Designing a nanobody against an Aurantimonas DUF2380 protein

The target is a DUF2380 domain-containing protein from Aurantimonas, and the sequence used here may be a single domain of it. The binding site spans several strands, along with neighboring loops and parts of helices.

Target sequence: MSRSSSNTRLRTLVLIVAAGLGFGTPAGAAQSRIALADIYYLDTSGEPGERTAEHAARTKLFQSVLGEELERDGAFAVEPLACGRPDCSIGAISVEDAVEAARRSGADYVLLGAIQKISTLIGTGRIDVIEIATKQDVVSRVLSFRGDTDDAFRRAAEFAARSVAGAGLGRGKASPDAVTPAPKP

Starting nanobody: EVQLVESGGGLVQPGGSLTLSCAASGFTFSNYFMAWYRQAPGKKRELVAGIPSSLFIFYMDSVKGRFTISRDNAKNSVYLQMNSLRAEDTAVYYCAAAKGPGGVVTQSDFYWGQGTLVTVSS

Modelled complex:
Amino acid sequence: MSRSSSNTRLRTLVLIVAAGLGFGTPAGAAQSRIALADIYYLDTSGEPGERTAEHAARTKLFQSVLGEELERDGAFAVEPLACGRPDCSIGAISVEDAVEAARRSGADYVLLGAIQKISTLIGTGRIDVIEIATKQDVVSRVLSFRGDTDDAFRRAAEFAARSVAGAGLGRGKASPDAVTPAPKP
Amino acid sequence: EVQLVESGGGLVQPGGSLTLSCAASGFTFSNYFMAWYRQAPGKKRELVAGIPSSLFIFYMDSVKGRFTISRDNAKNSVYLQMNSLRAEDTAVYYCAAAKGPGGVVTQSDFYWGQGTLVTVSS
Repeated sequence: MSRSSSNTRLRTLVLIVAAGLGFGTPAGAAQSRIALADIYYLDTSGEPGERTAEHAARTKLFQSVLGEELERDGAFAVEPLACGRPDCSIGAISVEDAVEAARRSGADYVLLGAIQKISTLIGTGRIDVIEIATKQDVVSRVLSFRGDTDDAFRRAAEFAARSVAGAGLGRGKASPDAVTPAPKP
Repeated sequence: EVQLVESGGGLVQPGGSLTLSCAASGFTFSNYFMAWYRQAPGKKRELVAGIPSSLFIFYMDSVKGRFTISRDNAKNSVYLQMNSLRAEDTAVYYCAAAKGPGGVVTQSDFYWGQGTLVTVSS
């Protein structure tokens, strides 16, 4: 539809994604689908020692908790972003490539995230949710990490998920009714 | 082979400007975190600015508003525009390129250029 004429009204992309999503959803309800990119982690703290494996594990913990919390109460169907390579973070692919990969998988949104370790005890992060149909950044949130610990990463992920859920994004599907026919293309 | 070649360093007076350039080869440039680091004598190498993507740009606090990082994926190049230079900006500046497993980047995963010296003195 972006190939529509000069009247610009055809920029409303109506790709009716027949993503009948399964578990975690009310029966028959069409959910919005979020493609969850790998989370980019950058250690700028200057802390001595190599902790790559520890930080990778905590980044995956953050990602796992975020996905679980986003699916809570049937709000979203969450899937890993499939970008054709092992690392689908914004450190390995452009935002444009992430949006295109999410579009190809039929997602309604892509969630991008980054975490920065600033010091031995202080981290920051952000998440951005981009709506695929409009390419607009519809959620942007800064995160704070108090401690380089599993608990700090879990709590930050829970906060991020609540922020996304509070933005009202899951209401954009064609069939909000809990009892609906199977999704149609 | 990965190569990063910096240019643009030199001697400049306080308040002056310089543009650093880094030409990259040997990898798919658009898919890598690019950054500028600097190291003054006797100090740790520190991140000045990083640009994993156009949406996510990092600056150290002391350079915000004075320095601008940018990249040109068509030219496989990353730039650092440095304005309002101060004596404390004197350092060797390094271009860095990084990838990491599962989206995690640490300095052990970096490719580094040879560095370009910036001297700010009156």

Every structure and every effect on binding described here is inferred by computation, not observed in an experiment. Residues are numbered sequentially along each chain, without an antibody numbering scheme. Mutations are always in the binder, and each design is made from and compared with the best so far, the incumbent.

1. P52->V + L55->I + T106->K. In CDR2, P52 rests on target Y40 and I90, and L55 on target V95 and D128; in CDR3, T106 only grazes target T52. The design is far superior by the score and becomes the incumbent. V52 and I55 keep the old contacts, and the I55 backbone adds a hydrogen bond to target R126. K106 lies against target D43, hydrogen bonds to the G49 backbone and forms a salt bridge with E50, while binder Q107 gains a backbone bond to target D43. These polar links plausibly help, but no single mutation can take the credit.

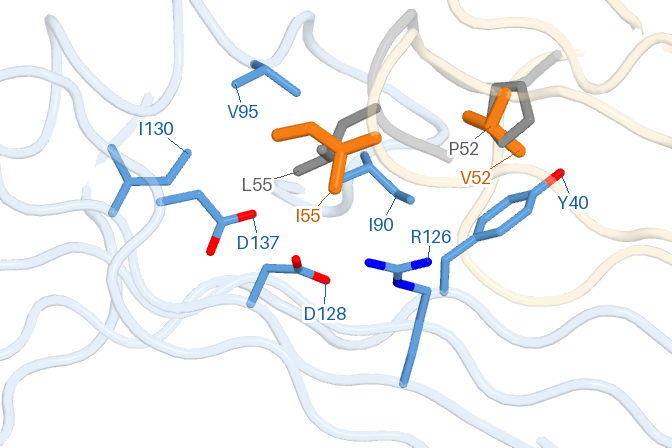
L55->I and P52->V near target Y40, I90, V95, R126 and D128, with old side chains in gray, new ones in orange and target residues in blue. In every panel, a dashed line is a polar contact in that particular model; the discussion ignores those that don't recur across predictions.

2. F56->R. This CDR2 ring nestles among target I90, L112, G113, A114, R126 and D128. By the score, arginine is far inferior. No reliable binding pose emerges, so its contacts are unknown. A positive charge probably fits poorly in a largely nonpolar pocket that already has an arginine beside it.

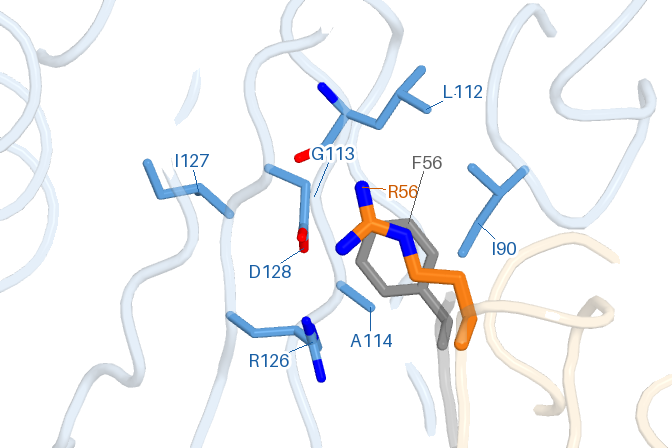
F56->R laid onto the earlier design's pose, among target I90, L112, A114, R126 and D128.

3. F33->L. In CDR1, F33 covers target Y40 and L42. The result is inferior by the score. Leucine keeps target L42 but loses Y40, and binder F110 replaces binder F58 against L42. The smaller side chain seems to fill this hydrophobic patch less well.

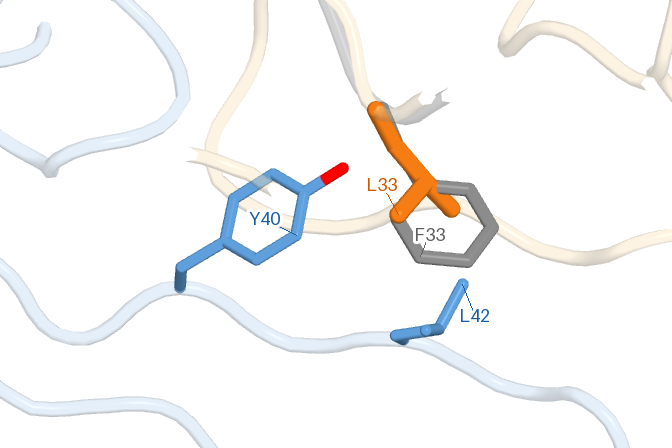
F33->L beside target Y40 and L42.

4. Q107->I. This CDR3 glutamine pairs its backbone with that of target D43 and leans on target T44 and G46. Isoleucine proves inferior by the score. The backbone bond survives but both loop contacts go, suggesting that a branched, nonpolar side chain cannot follow this polar loop.

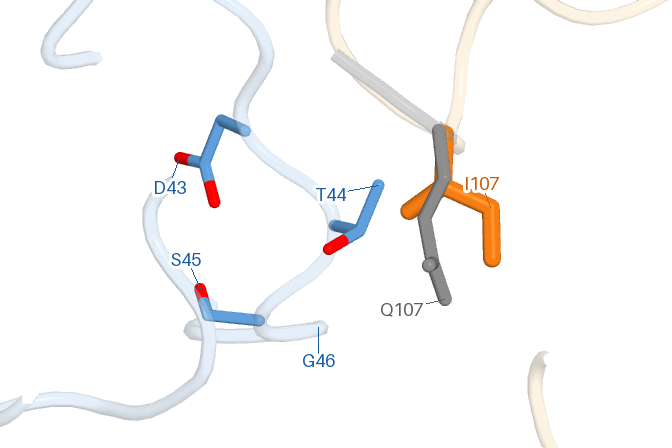
Q107->I alongside target D43 through G46.

5. F56->L. The phenylalanine spans the target pocket formed by I90, L112 through A114, R126 and D128. This design is far inferior by the score. Leucine reaches only target I90 and R126, and binder N31 loses target A92. Hydrophobicity alone is apparently not enough without the ring's size and flat shape.

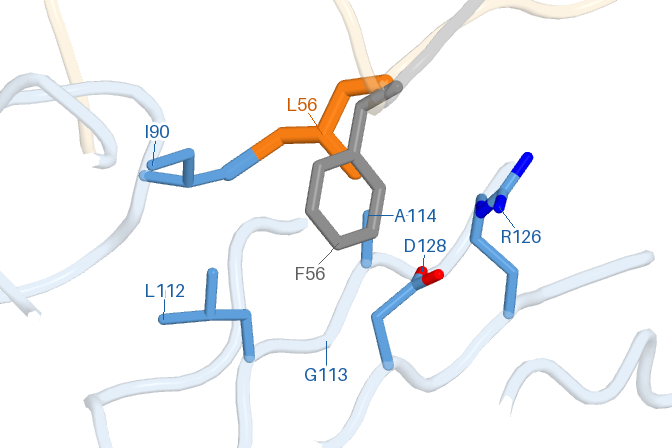
F56->L among target I90, L112, G113, A114, R126 and D128.

6. Y32->R. This CDR1 tyrosine has no consistent contact with the target. Arginine is superior by the score, so R32 joins the first three mutations in the new incumbent. It makes no lasting contact either, and the interface contacts do not explain the gain.

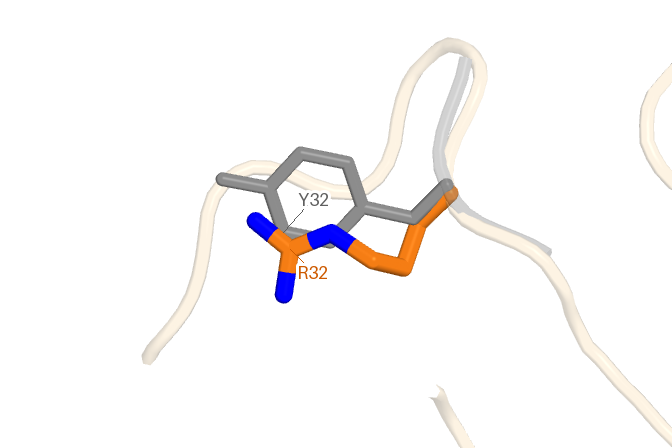
Y32->R, with no target residue near enough to be drawn.

7. V105->A. In CDR3, V105 forms backbone hydrogen bonds with target Y41 and D43, while its side chain meets Y40 and L42 on the same strand. The design comes out inferior by the score. Alanine preserves both bonds and the Y40 contact but loses target L42, so side-chain packing likely matters on top of backbone pairing.

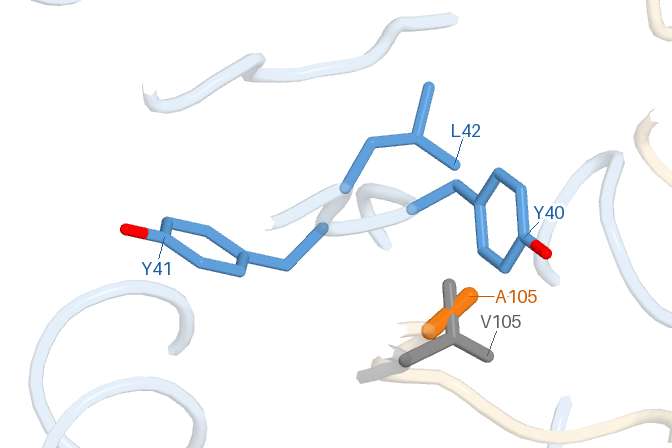
V105->A against target Y40, Y41 and L42.

8. S53->M + V105->I + Q107->N. S53 in CDR2 just brushes target V95, V105 runs along target Y40 through D43, and Q107 continues over target D43, T44 and G46. The combination is far inferior by the score and yields no dependable pose. Extra bulk or the shorter reach of asparagine could be responsible, but the effects cannot be separated.

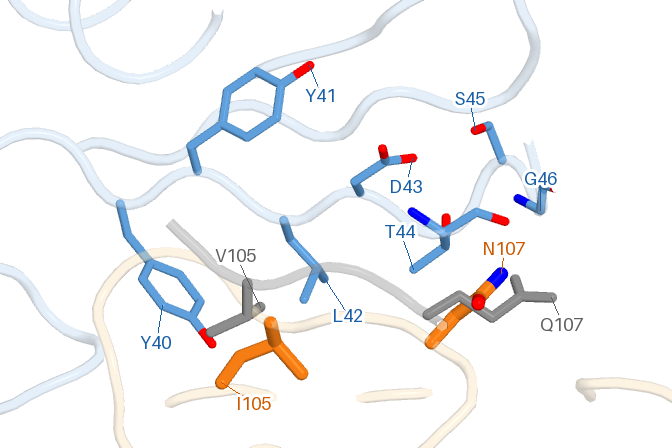
V105->I and Q107->N along target Y40 through G46.

9. Q107->E. The glutamine bonds to the target D43 backbone and touches target T44 and G46. The two designs are about level by the score, and the incumbent stays. Glutamate retains those contacts and adds a hydrogen bond to the target G46 backbone. Its similar length and polarity probably matter more than its charge.

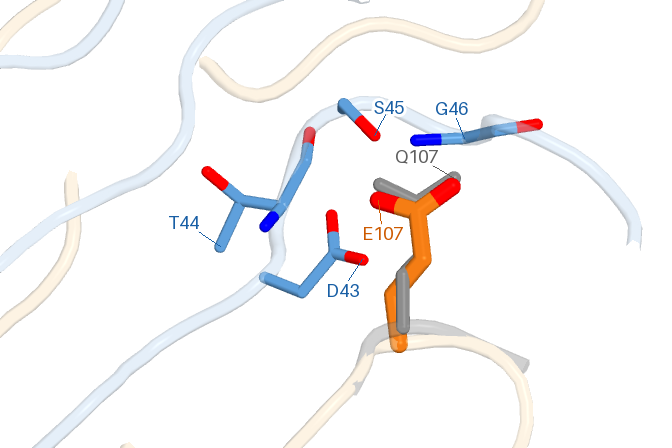
Q107->E next to target D43, T44, S45 and G46.

10. F58->M + G102->P + V105->L. F58 in CDR2 sits on target L42 and Q116, G102 in CDR3 skims target Y40 and D87, and V105 pairs with the target strand from Y40 to D43. By the score, the result is far inferior. M58 keeps only target Q116, and P102 presses on target Y40 and G91. L105 still touches target Y40 and L42 but loses both backbone bonds. That broken pairing is a likely cost, though which mutation causes it is unclear.

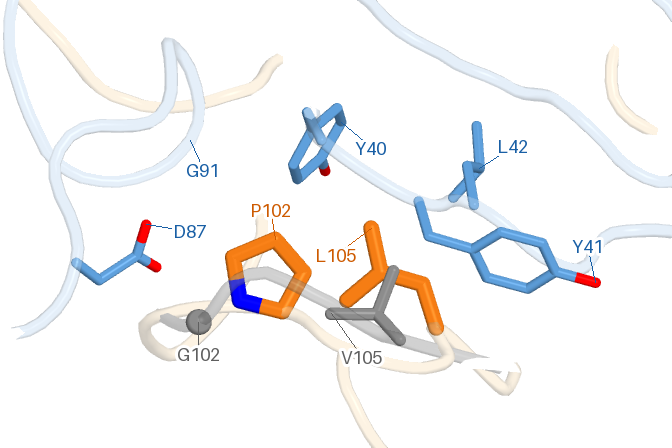
V105->L and G102->P near target Y40, Y41, L42, D87 and G91.

11. N31->S + S53->F + K106->R. N31 in CDR1 lies along target G91 through I93 and hydrogen bonds to the S94 backbone. S53 hardly reaches target V95, and K106 touches target D43 and forms the salt bridge with E50. This design is far inferior by the score. With no trustworthy pose to inspect, the cause stays open, although it shares a bulkier position 53 with design 8.

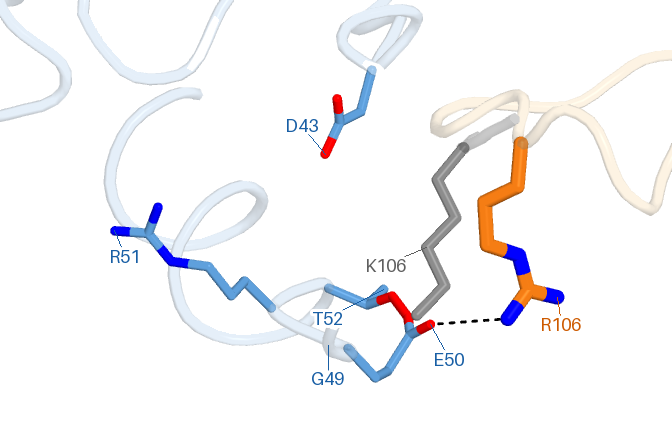
K106->R near target D43 and G49 through T52.

12. F33->Y. In the current incumbent, F33 touches target T44 as well as Y40 and L42. Tyrosine is inferior by the score. It holds target Y40 and L42 but gives up T44, perhaps because the ring shifts to accommodate its hydroxyl.

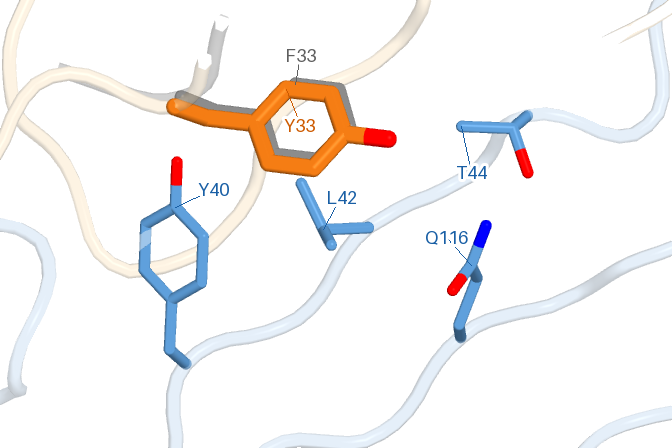
F33->Y among target Y40, L42, T44 and Q116.

13. F110->S. This CDR3 phenylalanine has no regular partner on the target. The mutation leaves the design inferior by the score. Serine has no partner either, but binder F33 loses target Y40, and binder N31 and G103 switch hydrogen-bond partners. The ring may support the shape of the binding loops indirectly.

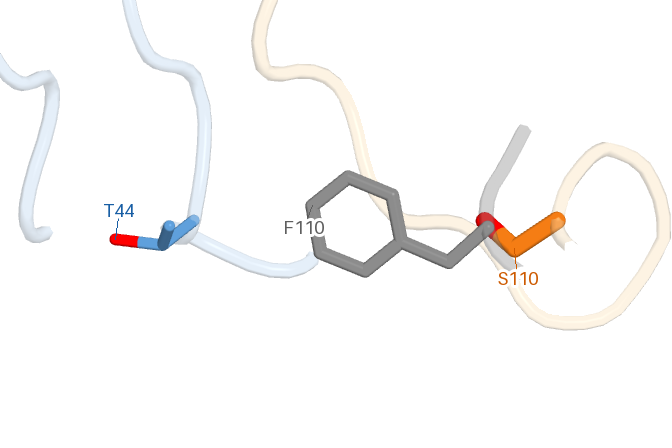
F110->S with target T44.

14. F56->H. The original ring contacts target I90, L112, G113, A114, R126 and D128. By the score, histidine is inferior. It retains only target I90, L112 and R126. The penalty is milder than with leucine or arginine, which suggests that a flat ring helps even when it is smaller and more polar.

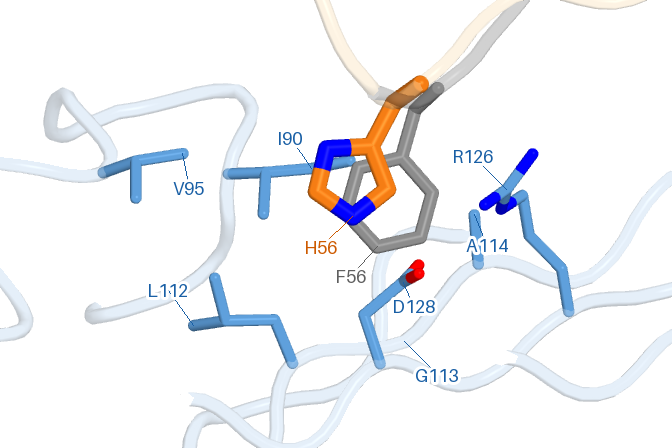
F56->H among target I90, L112, G113, A114, R126 and D128.

15. F58->M. F58 lies across target L42 and Q116. Made alone, this mutation is inferior by the score. Methionine keeps both partners, yet binder F33 loses target Y40 and T44. The rigid F58 ring may help position F33, since both rest on target L42.

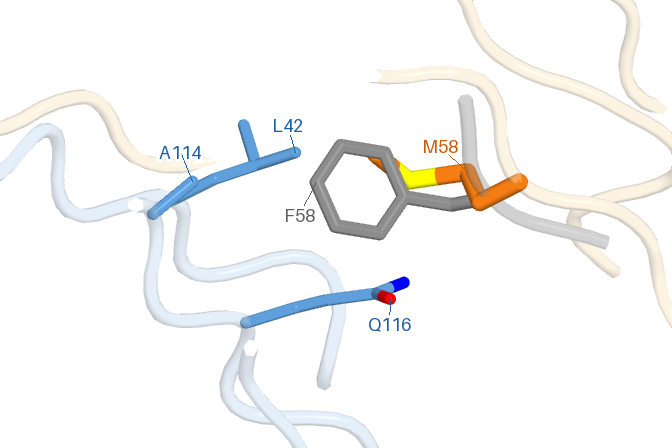
F58->M beside target L42, A114 and Q116.

16. V52->I + F58->R + G102->D. V52 touches target Y40 and I90, F58 covers target L42 and Q116, and G102 is at the fringe of target Y40 and D87. Together the mutations are far inferior by the score. I52 and D102 keep much the same contacts, while R58 leaves target L42, hydrogen bonds to Q116 and extends to I118 and T124. Losing the ring over L42 is a plausible cost, as is placing an acid near target D87, but neither is isolated.

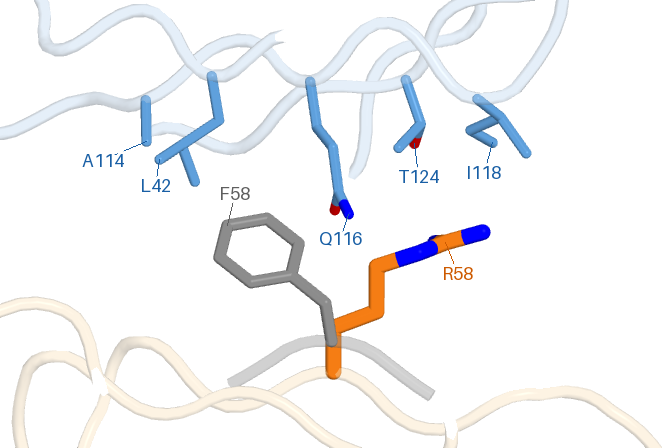
F58->R near target L42, Q116, I118 and T124.

17. F33->L. This mutation is now made with R32 present, where F33 touches target Y40, L42 and T44. It is again inferior by the score. Leucine keeps target Y40 and L42 this time but misses T44, and binder N31 loses target A92 and its bond to S94. In both backgrounds, leucine appears to cover too little surface.

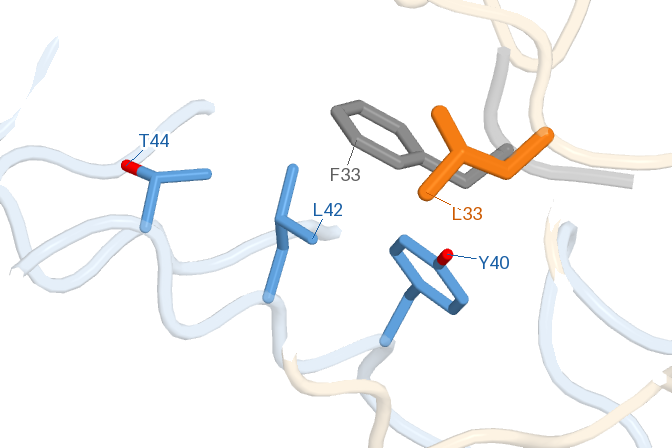
F33->L beside target Y40, L42 and T44.

The best overall is design 6, carrying Y32->R + P52->V + L55->I + T106->K. It is far superior to the starting nanobody by the score, and its interface is predicted with confidence.

Final sequence: EVQLVESGGGLVQPGGSLTLSCAASGFTFSNRFMAWYRQAPGKKRELVAGIVSSIFIFYMDSVKGRFTISRDNAKNSVYLQMNSLRAEDTAVYYCAAAKGPGGVVKQSDFYWGQGTLVTVSS

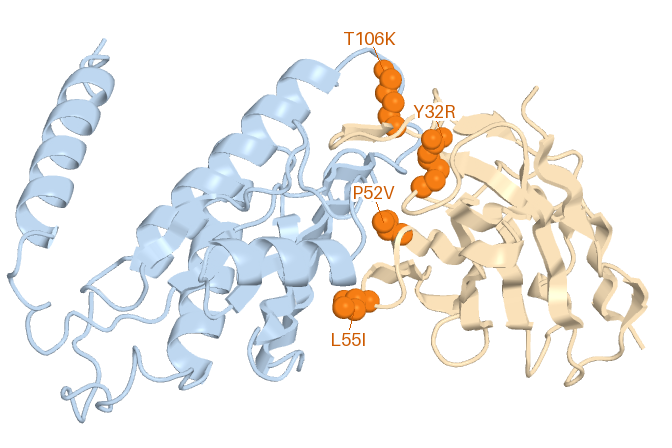
The whole final complex, with the target in pale blue, the binder in pale orange and side chains that differ from the start as orange spheres.

For this target, the predictions favor three phenylalanines on the binder: F56 in the pocket around target I90, L112 and A114, and F33 and F58 around target L42. Every replacement tried at these positions fares worse. They also favor a CDR3 whose backbone pairs with target Y41 and D43 through binder G103, V105 and Q107, with valine at 105 to reach target L42 and a long polar side chain, glutamine or glutamate, at 107.

Binder V52, I55 and K106 are favored as a group, supplying branched hydrophobic packing and a positive charge facing target E50. The predictions also prefer binder R32 and F110, though neither consistently touches the target. They argue against shrinking the three interface rings or making them polar and, less certainly because the evidence comes from combined mutations, against adding bulk at binder positions 53, 102 and 105.